# Antibody Fv variants against a bacterial YcfA family protein

The target is a bacterial YcfA family protein.

Target sequence: MNWPSVKARQVLAALFRLGWVEIRQCGSHKTLARTGWPNYIWAFSDGDELGRKMLSRIAKHTGLTPEDL

Starting Fv, with heavy chain (HC) and light chain (LC) each numbered sequentially: VH: QVQLVQSGAEVKKPGASVKVSCKASGYSFTLDNIHWVRQAPGQGLEWMGRIDAKIGYTKYAPRLQDRVTMTRDTSTSTVYMELSSLRSEDTAVYYCARELFSDYGSKWYWGQGTTVTVSS VL: DVVMTQSPLSLPVTLGQPASISCKSSQSLQSSMGKNALNWFQQRPGQSPRRLIYEASNRDSGVPDRFSGSGSGTDFTLKISRVEAEDVGVYYCMQSYQSSYTFGQGTRLEIK

Computed backbone of the complex, before any changes:
Amino acid sequence: MNWPSVKARQVLAALFRLGWVEIRQCGSHKTLARTGWPNYIWAFSDGDELGRKMLSRIAKHTGLTPEDL
Amino acid sequence: QVQLVQSGAEVKKPGASVKVSCKASGYSFTLDNIHWVRQAPGQGLEWMGRIDAKIGYTKYAPRLQDRVTMTRDTSTSTVYMELSSLRSEDTAVYYCARELFSDYGSKWYWGQGTTVTVSS
Amino acid sequence: DVVMTQSPLSLPVTLGQPASISCKSSQSLQSSMGKNALNWFQQRPGQSPRRLIYEASNRDSGVPDRFSGSGSGTDFTLKISRVEAEDVGVYYCMQSYQSSYTFGQGTRLEIK
């Protein structure tokens, strides 16, 4: 996967387009849910710069691909 | 009890459009995806798309994406599905389905279905 | 598009006997974390559909434990351990791995 470096808010918006829904926020953490997937905890601030390693980890839990960014 | 109430049956001519509504009663419209699923007579289920109730993002089935539009009105807890350029093959029962998410999975609530008949 | 293929399409079963329905996907539905985005729905005659199973094997609340789901990757199975009269209907698998979802063709379960 060829991941760009992007802001966390952009990644979160892409997750929403994939069908993830924010169901709860507790402090800086969001719980995200999607049809037929386990819930996922989003713990990034909007301005965080996410690199290849972190994006790959997010992808494993969420189905995100570089093309969704 | 959560109920989804859909608008009534429609008879349309080819080339027309139809707009079906789906209203959630007794419940606030915030933590869910709303799906539209149709079923032609004697046929299986076809997923048409979904809309995110909170932020309004949509995803449509590729086969329908040039003809379908989904919108929502959070103040009335209502979702709309509009299908344009109708053909006889679009004759079906159209279901809305609300998937309400929680920490413990999701709950699905289905509308009663709306029969749309497209006849020449 | 992910194609979902069910077999059999028609399943006559004697009351009290087990039933088994196969669903195959044209590509893997398994995430890197090993979870499968495969759902099973039931539609009783004259009714709206109802979800039975999510994540390939997790029963929704209120679904009897005689229903079980299994499988991974591209091959999935729904089993009913002892068919009851209320189980008559059509069963659909649905993948939610892609952002655009697809159903299988359906399996019509009937009591013979």
């Amino acid at each position: 996967m060829n991941w760009p470096s992007v802001k966390a808010r952009q990644v979160l918006a892409a997750l929403f387009r994939l069908g993830w829904v924010e169901i709860r926020q507790c402090g800086s953490h969001k719980t995200l849910a999607r049809t037929g997937w386990p819930n996922y905890i989003w713990a990034f601030s909007d301005g965080d710069e996410l690199g290849r390693k972190m994006l790959s980890r997010i992808a494993k839990h969420t189905g995100l691909t570089p093309e969704d960014l | 009890q959560v109920q989804l109430v859909q608008s009534g049956a429609e008879v349309k001519k080819p080339g027309a459009s139809v707009k079906v509504s789906c209203k959630a009663s007794g419940y606030s419209f915030t933590l869910d995806n709303i799906h539209w699923v149709r079923q032609a007579p004697g046929q299986g289920l076809e997923w048409m798309g979904r809309i995110d109730a909170k932020i309004g993002y949509t995803k449509y089935a590729p086969r329908l994406q040039d003809r379908v539009t989904m919108t929502r009105d959070t103040s009335t807890s209502t979702v709309y599905m509009e299908l344009s350029s109708l053909r006889s093959e679009d004759t079906a029962v159209y279901y809305c389905a609300r998937e309400l998410f929680s920490d413990y999975g999701s709950k699905w609530y289905w509308g009663q279905g709306t029969t749309v008949t497209v006849s020449s | 598009d992910v194609v979902m293929t069910q077999s059999p399409l028609s399943l006559p079963v004697t009351l009290g006997q087990p039933a088994s329905i196969s669903c195959k996907s044209s590509q893997s539905l398994q995430s890197s974390m090993g979870k499968n985005a495969l759902n099973w729905f039931q539609q009783r005659p004259g009714q709206s559909p109802r979800r039975l199973i999510y994540e390939a094997s997790n029963r929704d609340s209120g679904v009897p434990d005689r229903f079980s789901g299994s499988g991974s990757g591209t091959d999935f199975t729904l089993k009913i351990s002892r068919v009851e009269a209320e189980d008559v209907g059509v069963y659909y698998c649905m993948q939610s791995y892609q952002s655009s979802y697809t159903f299988g063709q359906g399996t019509r379960l009937e009591i013979k």

All structures and binding outcomes are computer predictions, not measurements.

## HC D32G + I55V + E99D

HC Asp32 grazes target Val21, HC Ile55 rests on target Phe16, and HC Glu99 hydrogen-bonds to target Thr35. Carrying these mutations, the binder is predicted to bind worse than the starting design, which remains the running best. No reliable pose emerges, and the three effects cannot be separated.

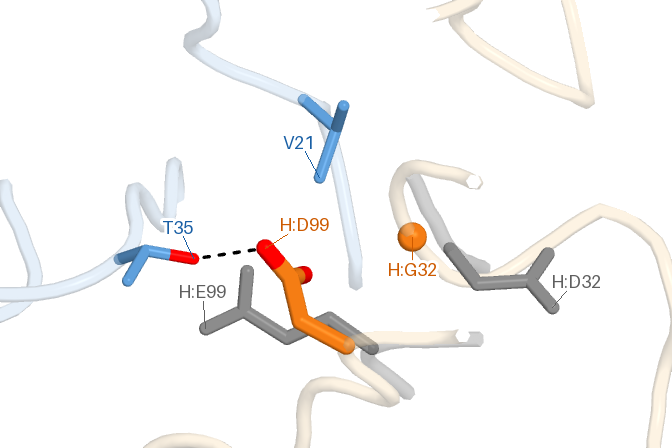
HC E99D and D32G with target Val21 and Thr35, showing old side chains in gray, new ones in orange and target residues in blue. The close-ups each come from a single predicted structure, whose polar contacts are dashed; the discussion ignores those that don't recur across predictions.

## HC D52N

HC Asp52 lightly touches target Trp20 and Val21. Taken alone, D52N is expected to bind far more tightly than the running best, and is carried forward. Asparagine keeps these light contacts, while HC Tyr57 gains packing against target Ala13. Removing a charge beside hydrophobic residues may make burial less costly.

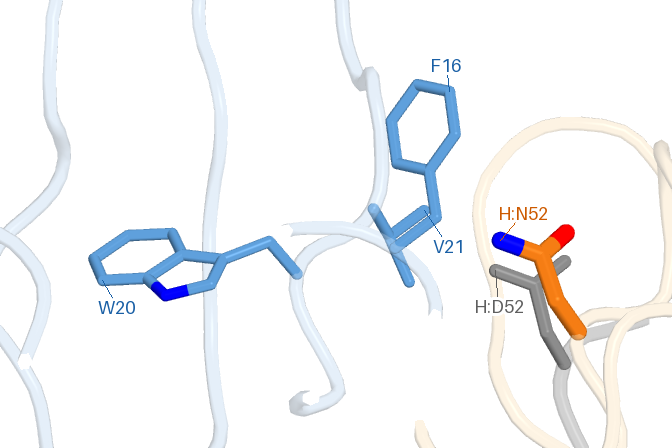
HC D52N with target Phe16, Trp20 and Val21.

## LC Y101R

LC Tyr101 packs against and hydrogen-bonds to target Thr35. For Y101R, predicted affinity falls relative to the running best. Arginine lies near target Arg34, and HC Glu99 loses its packing against target Thr35. Charge repulsion probably compounds the lost contacts.

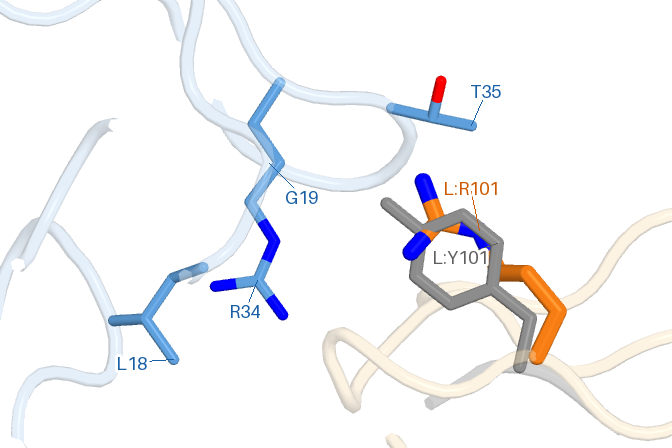
LC Y101R with target Arg34 and Thr35.

## LC A37H

LC Ala37 just reaches target Gly36 and Trp37. When A37H enters the running best, modelled binding declines sharply. Histidine contacts both residues and hydrogen-bonds to the Gly36 backbone, while HC Lys54 gains a salt bridge to target Glu22. These added contacts do not explain the decline.

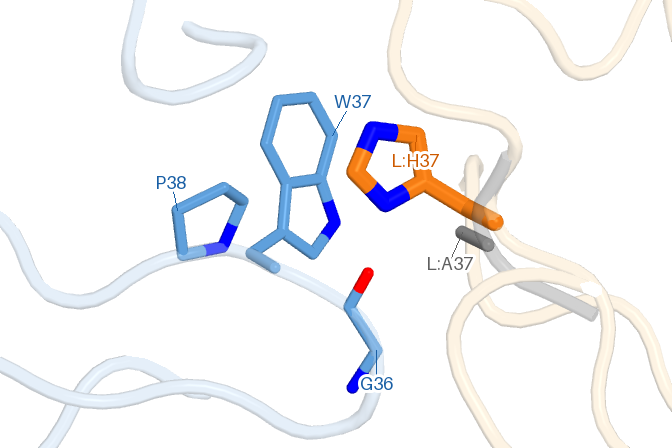
LC A37H with target Gly36, Trp37 and Pro38.

## HC F101I + LC A37S + LC S99D

HC Phe101 covers target Val21, Ala33, Arg34 and Thr35. LC Ala37 grazes target Gly36 and Trp37, and LC Ser99 meets target Leu18. Carrying these mutations, the binder is predicted to bind far worse than the running best. No dependable pose results. Lost aromatic packing or a charge beside Leu18 could contribute, but neither is isolated.

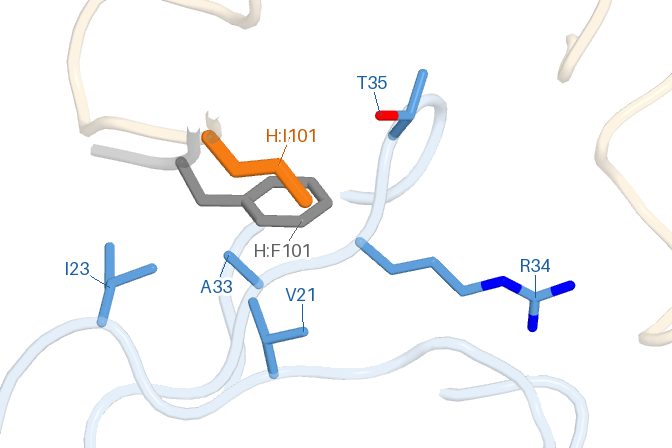
HC F101I with target Val21, Ala33, Arg34 and Thr35.

## HC F101W

HC Phe101 lies against target Val21 and Ala33 through Thr35. Taken alone, F101W is expected to bind about as tightly as the running best, and is not kept. Tryptophan trades Val21 and Thr35 for target Ile23. HC Leu31 loses Ile23 while HC Trp108 picks up Thr35, so the changes plausibly cancel.

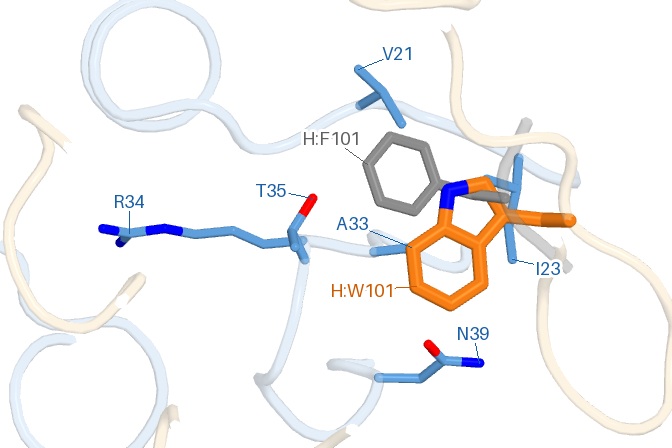
HC F101W with target Val21, Ile23, Ala33, Arg34 and Thr35.

## LC S96D

LC Ser96 packs against target Thr35 and hydrogen-bonds to its backbone, while its own backbone bonds to target Trp37. For S96D, predicted affinity falls far below the running best. The complex cannot be modelled confidently. A carboxylate may be poorly tolerated so near the target backbone.

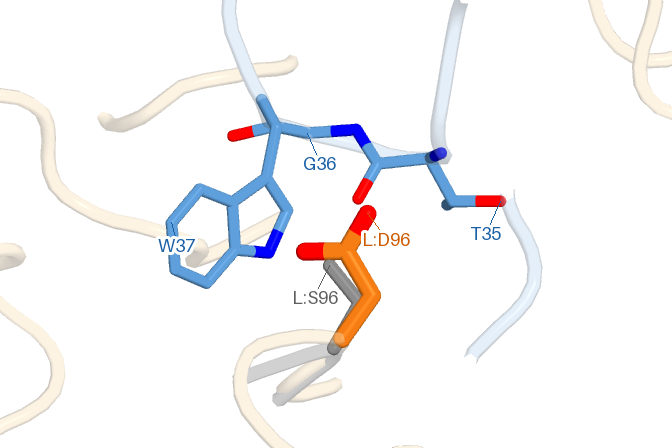
LC S96D, overlaid on the earlier design's pose, with target Thr35, Gly36 and Trp37.

## HC F101Y

The HC Phe101 ring contacts target Val21, Ala33, Arg34 and Thr35. When F101Y enters the running best, computed binding declines. Tyrosine packs against target Ile23, Ala33 and Arg34 and hydrogen-bonds to Thr35. That bond may not repay the cost of burying a hydroxyl; size alone is an unlikely cause, since tryptophan is tolerated.

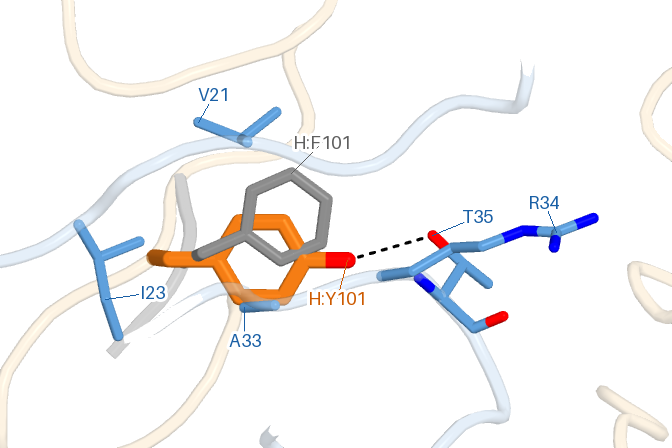
HC F101Y with target Val21, Ile23, Ala33, Arg34 and Thr35.

## HC I55P + HC D103A + LC Y97F

HC Ile55 touches target Phe16, and HC Asp103 forms a salt bridge with target Arg24. LC Tyr97 contacts target Trp37 and hydrogen-bonds through its backbone to target Arg34. Carrying these mutations, the binder is predicted to bind worse than the running best. Proline and phenylalanine preserve their predecessors' contacts, whereas alanine only brushes the target. The lost salt bridge is a plausible cause, though untested alone.

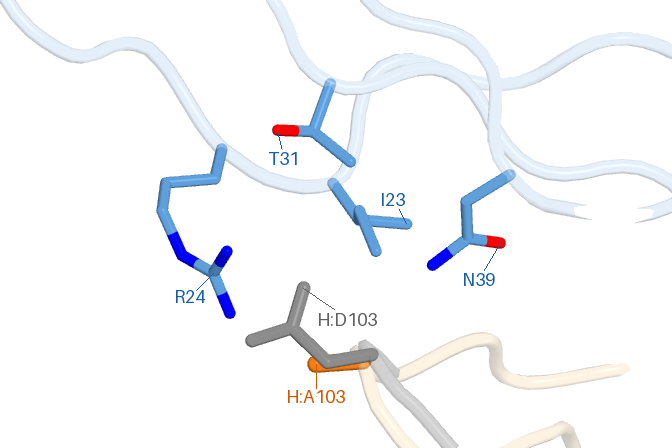
HC D103A with target Ile23, Arg24 and Asn39.

## LC S96R

LC Ser96 makes hydrogen bonds with target Thr35 and Trp37. Taken alone, S96R is expected to bind far less tightly than the running best. As with aspartate, no reliable pose emerges, suggesting that this position needs a small, neutral side chain.

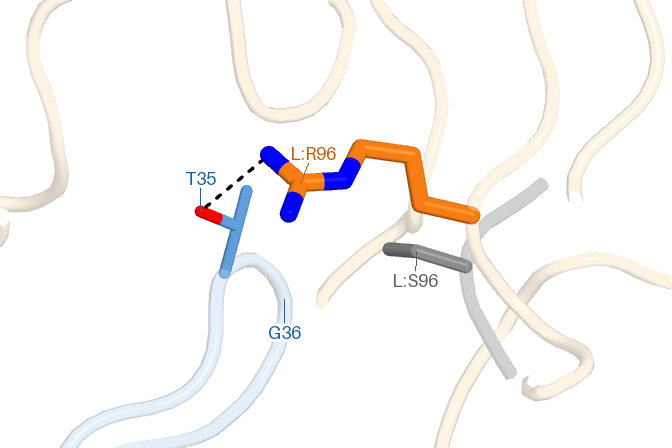
LC S96R with target Thr35 and Gly36.

## HC R50K + I55L + F101S

HC Arg50 hydrogen-bonds to the target backbone at Arg17 and Leu18 and touches Gly19. HC Ile55 meets target Phe16, and HC Phe101 covers the patch around target Ala33. For this variant, predicted affinity falls steeply relative to the running best. Its pose is uncertain. Losing arginine's branched hydrogen-bonding group or the aromatic ring could each matter.

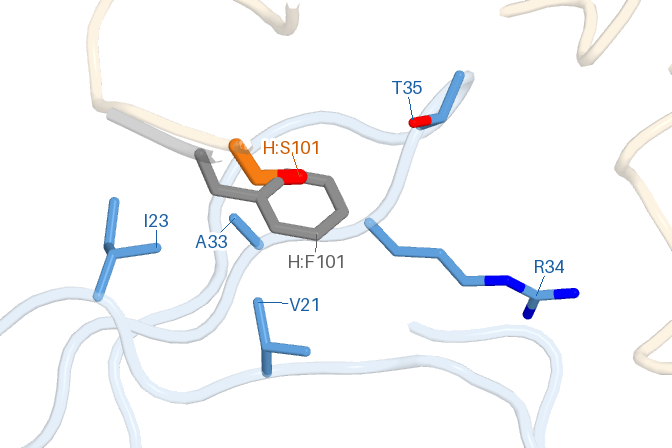
HC F101S with target Val21, Ala33, Arg34 and Thr35.

## HC Y57K

HC Tyr57 lies along a target helix, against Ala13, Phe16 and Arg17. When Y57K enters the running best, modelled binding declines greatly. Lysine places a positive charge near Arg17, probably exchanging broad ring packing for repulsion.

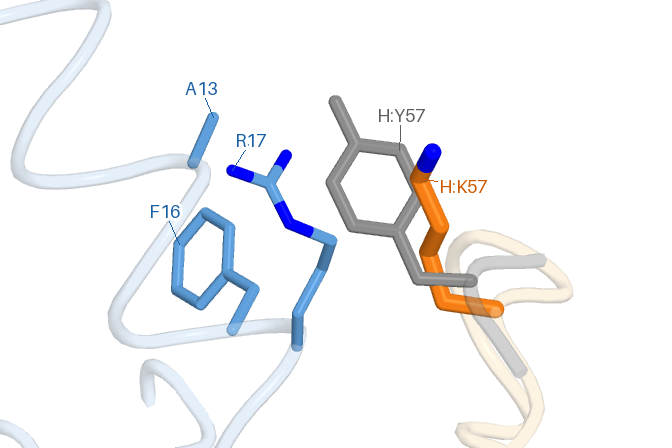
HC Y57K with target Ala13, Phe16 and Arg17.

## LC K35M

LC Lys35 rests against target Pro38. Carrying K35M, the binder is predicted to bind much like the running best, which stays unchanged. Methionine keeps the contact, suggesting that the lysine's charge contributes little.

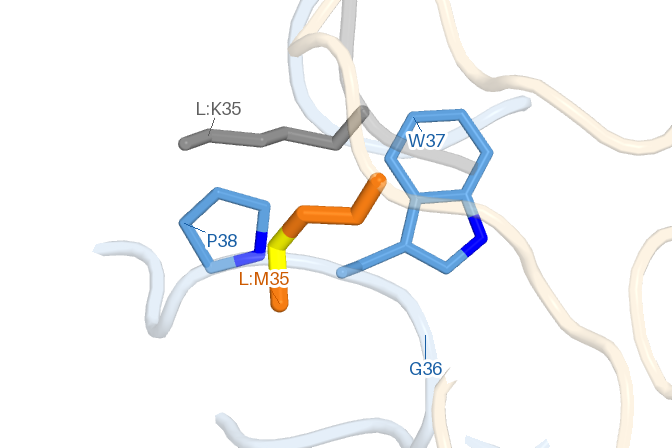
LC K35M with target Gly36, Trp37 and Pro38.

## LC M33N

LC Met33 packs against target His61. Taken alone, M33N is expected to bind less tightly than the running best. Asparagine scarcely reaches His61, so a longer, nonpolar side chain probably suits this spot better.

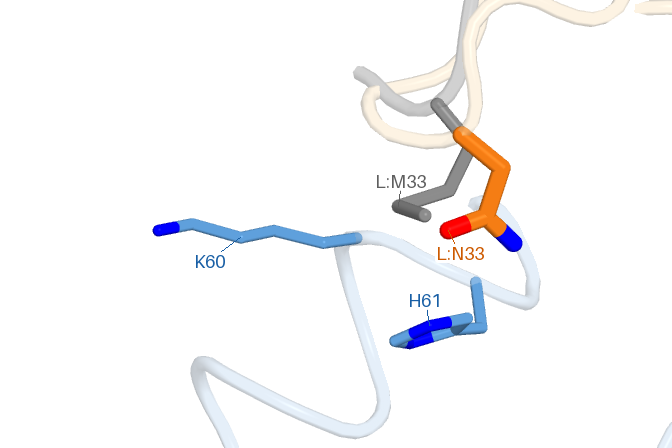
LC M33N with target Lys60 and His61.

## HC N52L

HC Asn52 skims target Trp20 and Val21. For N52L, predicted affinity falls far below the running best. Leucine adds packing against target Phe16 and Val21, which does not explain the loss. Together with the aspartate comparison, this suggests a preference for a polar but uncharged residue.

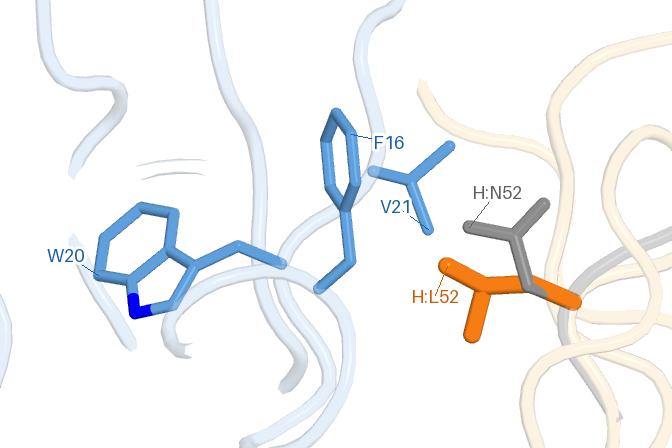
HC N52L with target Phe16, Trp20 and Val21.

## LC K35T

LC Lys35 contacts target Pro38. When K35T enters the running best, computed binding improves, and the mutation is carried forward. Threonine retains the contact, and LC Glu55 gains packing against target Trp37. Since methionine makes little difference, the benefit probably reflects threonine's compact shape or hydroxyl more than charge removal.

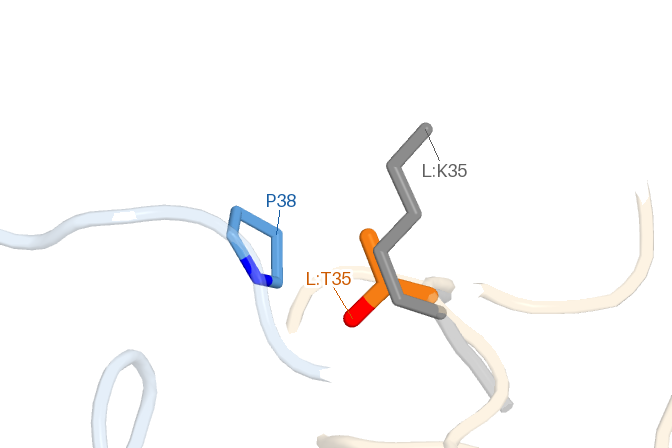
LC K35T with target Pro38.

## HC I55Y + LC S31N + LC S99A

HC Ile55, LC Ser31 and LC Ser99 contact target Phe16, Trp37 and Leu18, respectively. Carrying these mutations, the binder is predicted to bind far better than the running best, and all three are kept.

Those contacts persist. Tyrosine also packs against and hydrogen-bonds to target Glu22, and asparagine bonds to the target Gly36 backbone. HC Lys54 gains a salt bridge to Glu22, while new hydrogen bonds link HC Asn52 to the target Trp20 backbone and HC Asp103 to target Asn39. HC Glu99 and Phe101 lose packing against target Thr35, and Phe101 also against target Ile23. The wider polar network plausibly outweighs these losses, but no single mutation can be credited.

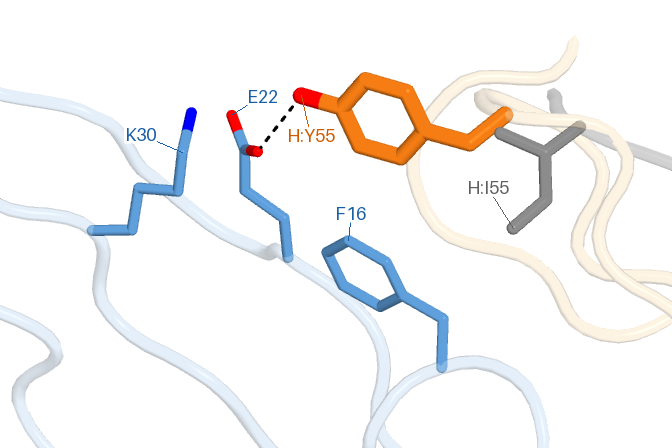
HC I55Y with target Phe16, Glu22 and Lys30.

## HC D52N + I55Y with LC S31N + K35T + S99A

This combination is the overall best, with predicted binding far better than that of the starting design.

Final sequence: VH: QVQLVQSGAEVKKPGASVKVSCKASGYSFTLDNIHWVRQAPGQGLEWMGRINAKYGYTKYAPRLQDRVTMTRDTSTSTVYMELSSLRSEDTAVYYCARELFSDYGSKWYWGQGTTVTVSS VL: DVVMTQSPLSLPVTLGQPASISCKSSQSLQNSMGTNALNWFQQRPGQSPRRLIYEASNRDSGVPDRFSGSGSGTDFTLKISRVEAEDVGVYYCMQSYQASYTFGQGTRLEIK

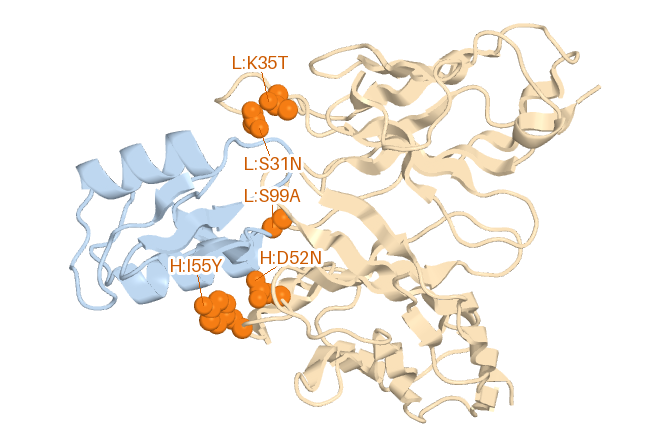
The final complex, with the target pale blue, the binder pale orange and side chains that differ from the start as orange spheres.

On the HC, the predictions favor aromatic packing: Tyr57 against the target helix, and phenylalanine or tryptophan, rather than tyrosine, at position 101. They favor neutral, polar asparagine at position 52. HC Tyr55 near target Glu22, HC Asp103 opposite target Arg24 and HC Arg50 along the target backbone are supported only by contacts and combined mutations.

On the LC, they favor compact, neutral residues around the target's Thr35 to Pro38 loop, namely LC Thr35, Ala37 and Ser96, with Met33 and Tyr101 supplying larger packing surfaces. LC Asn31 and Ala99 are favored only as part of a combination. The predictions argue against positive charge near target Arg17 or Arg34, either charge at LC 96, histidine at LC 37 and leucine at HC 52, even where such changes add contacts.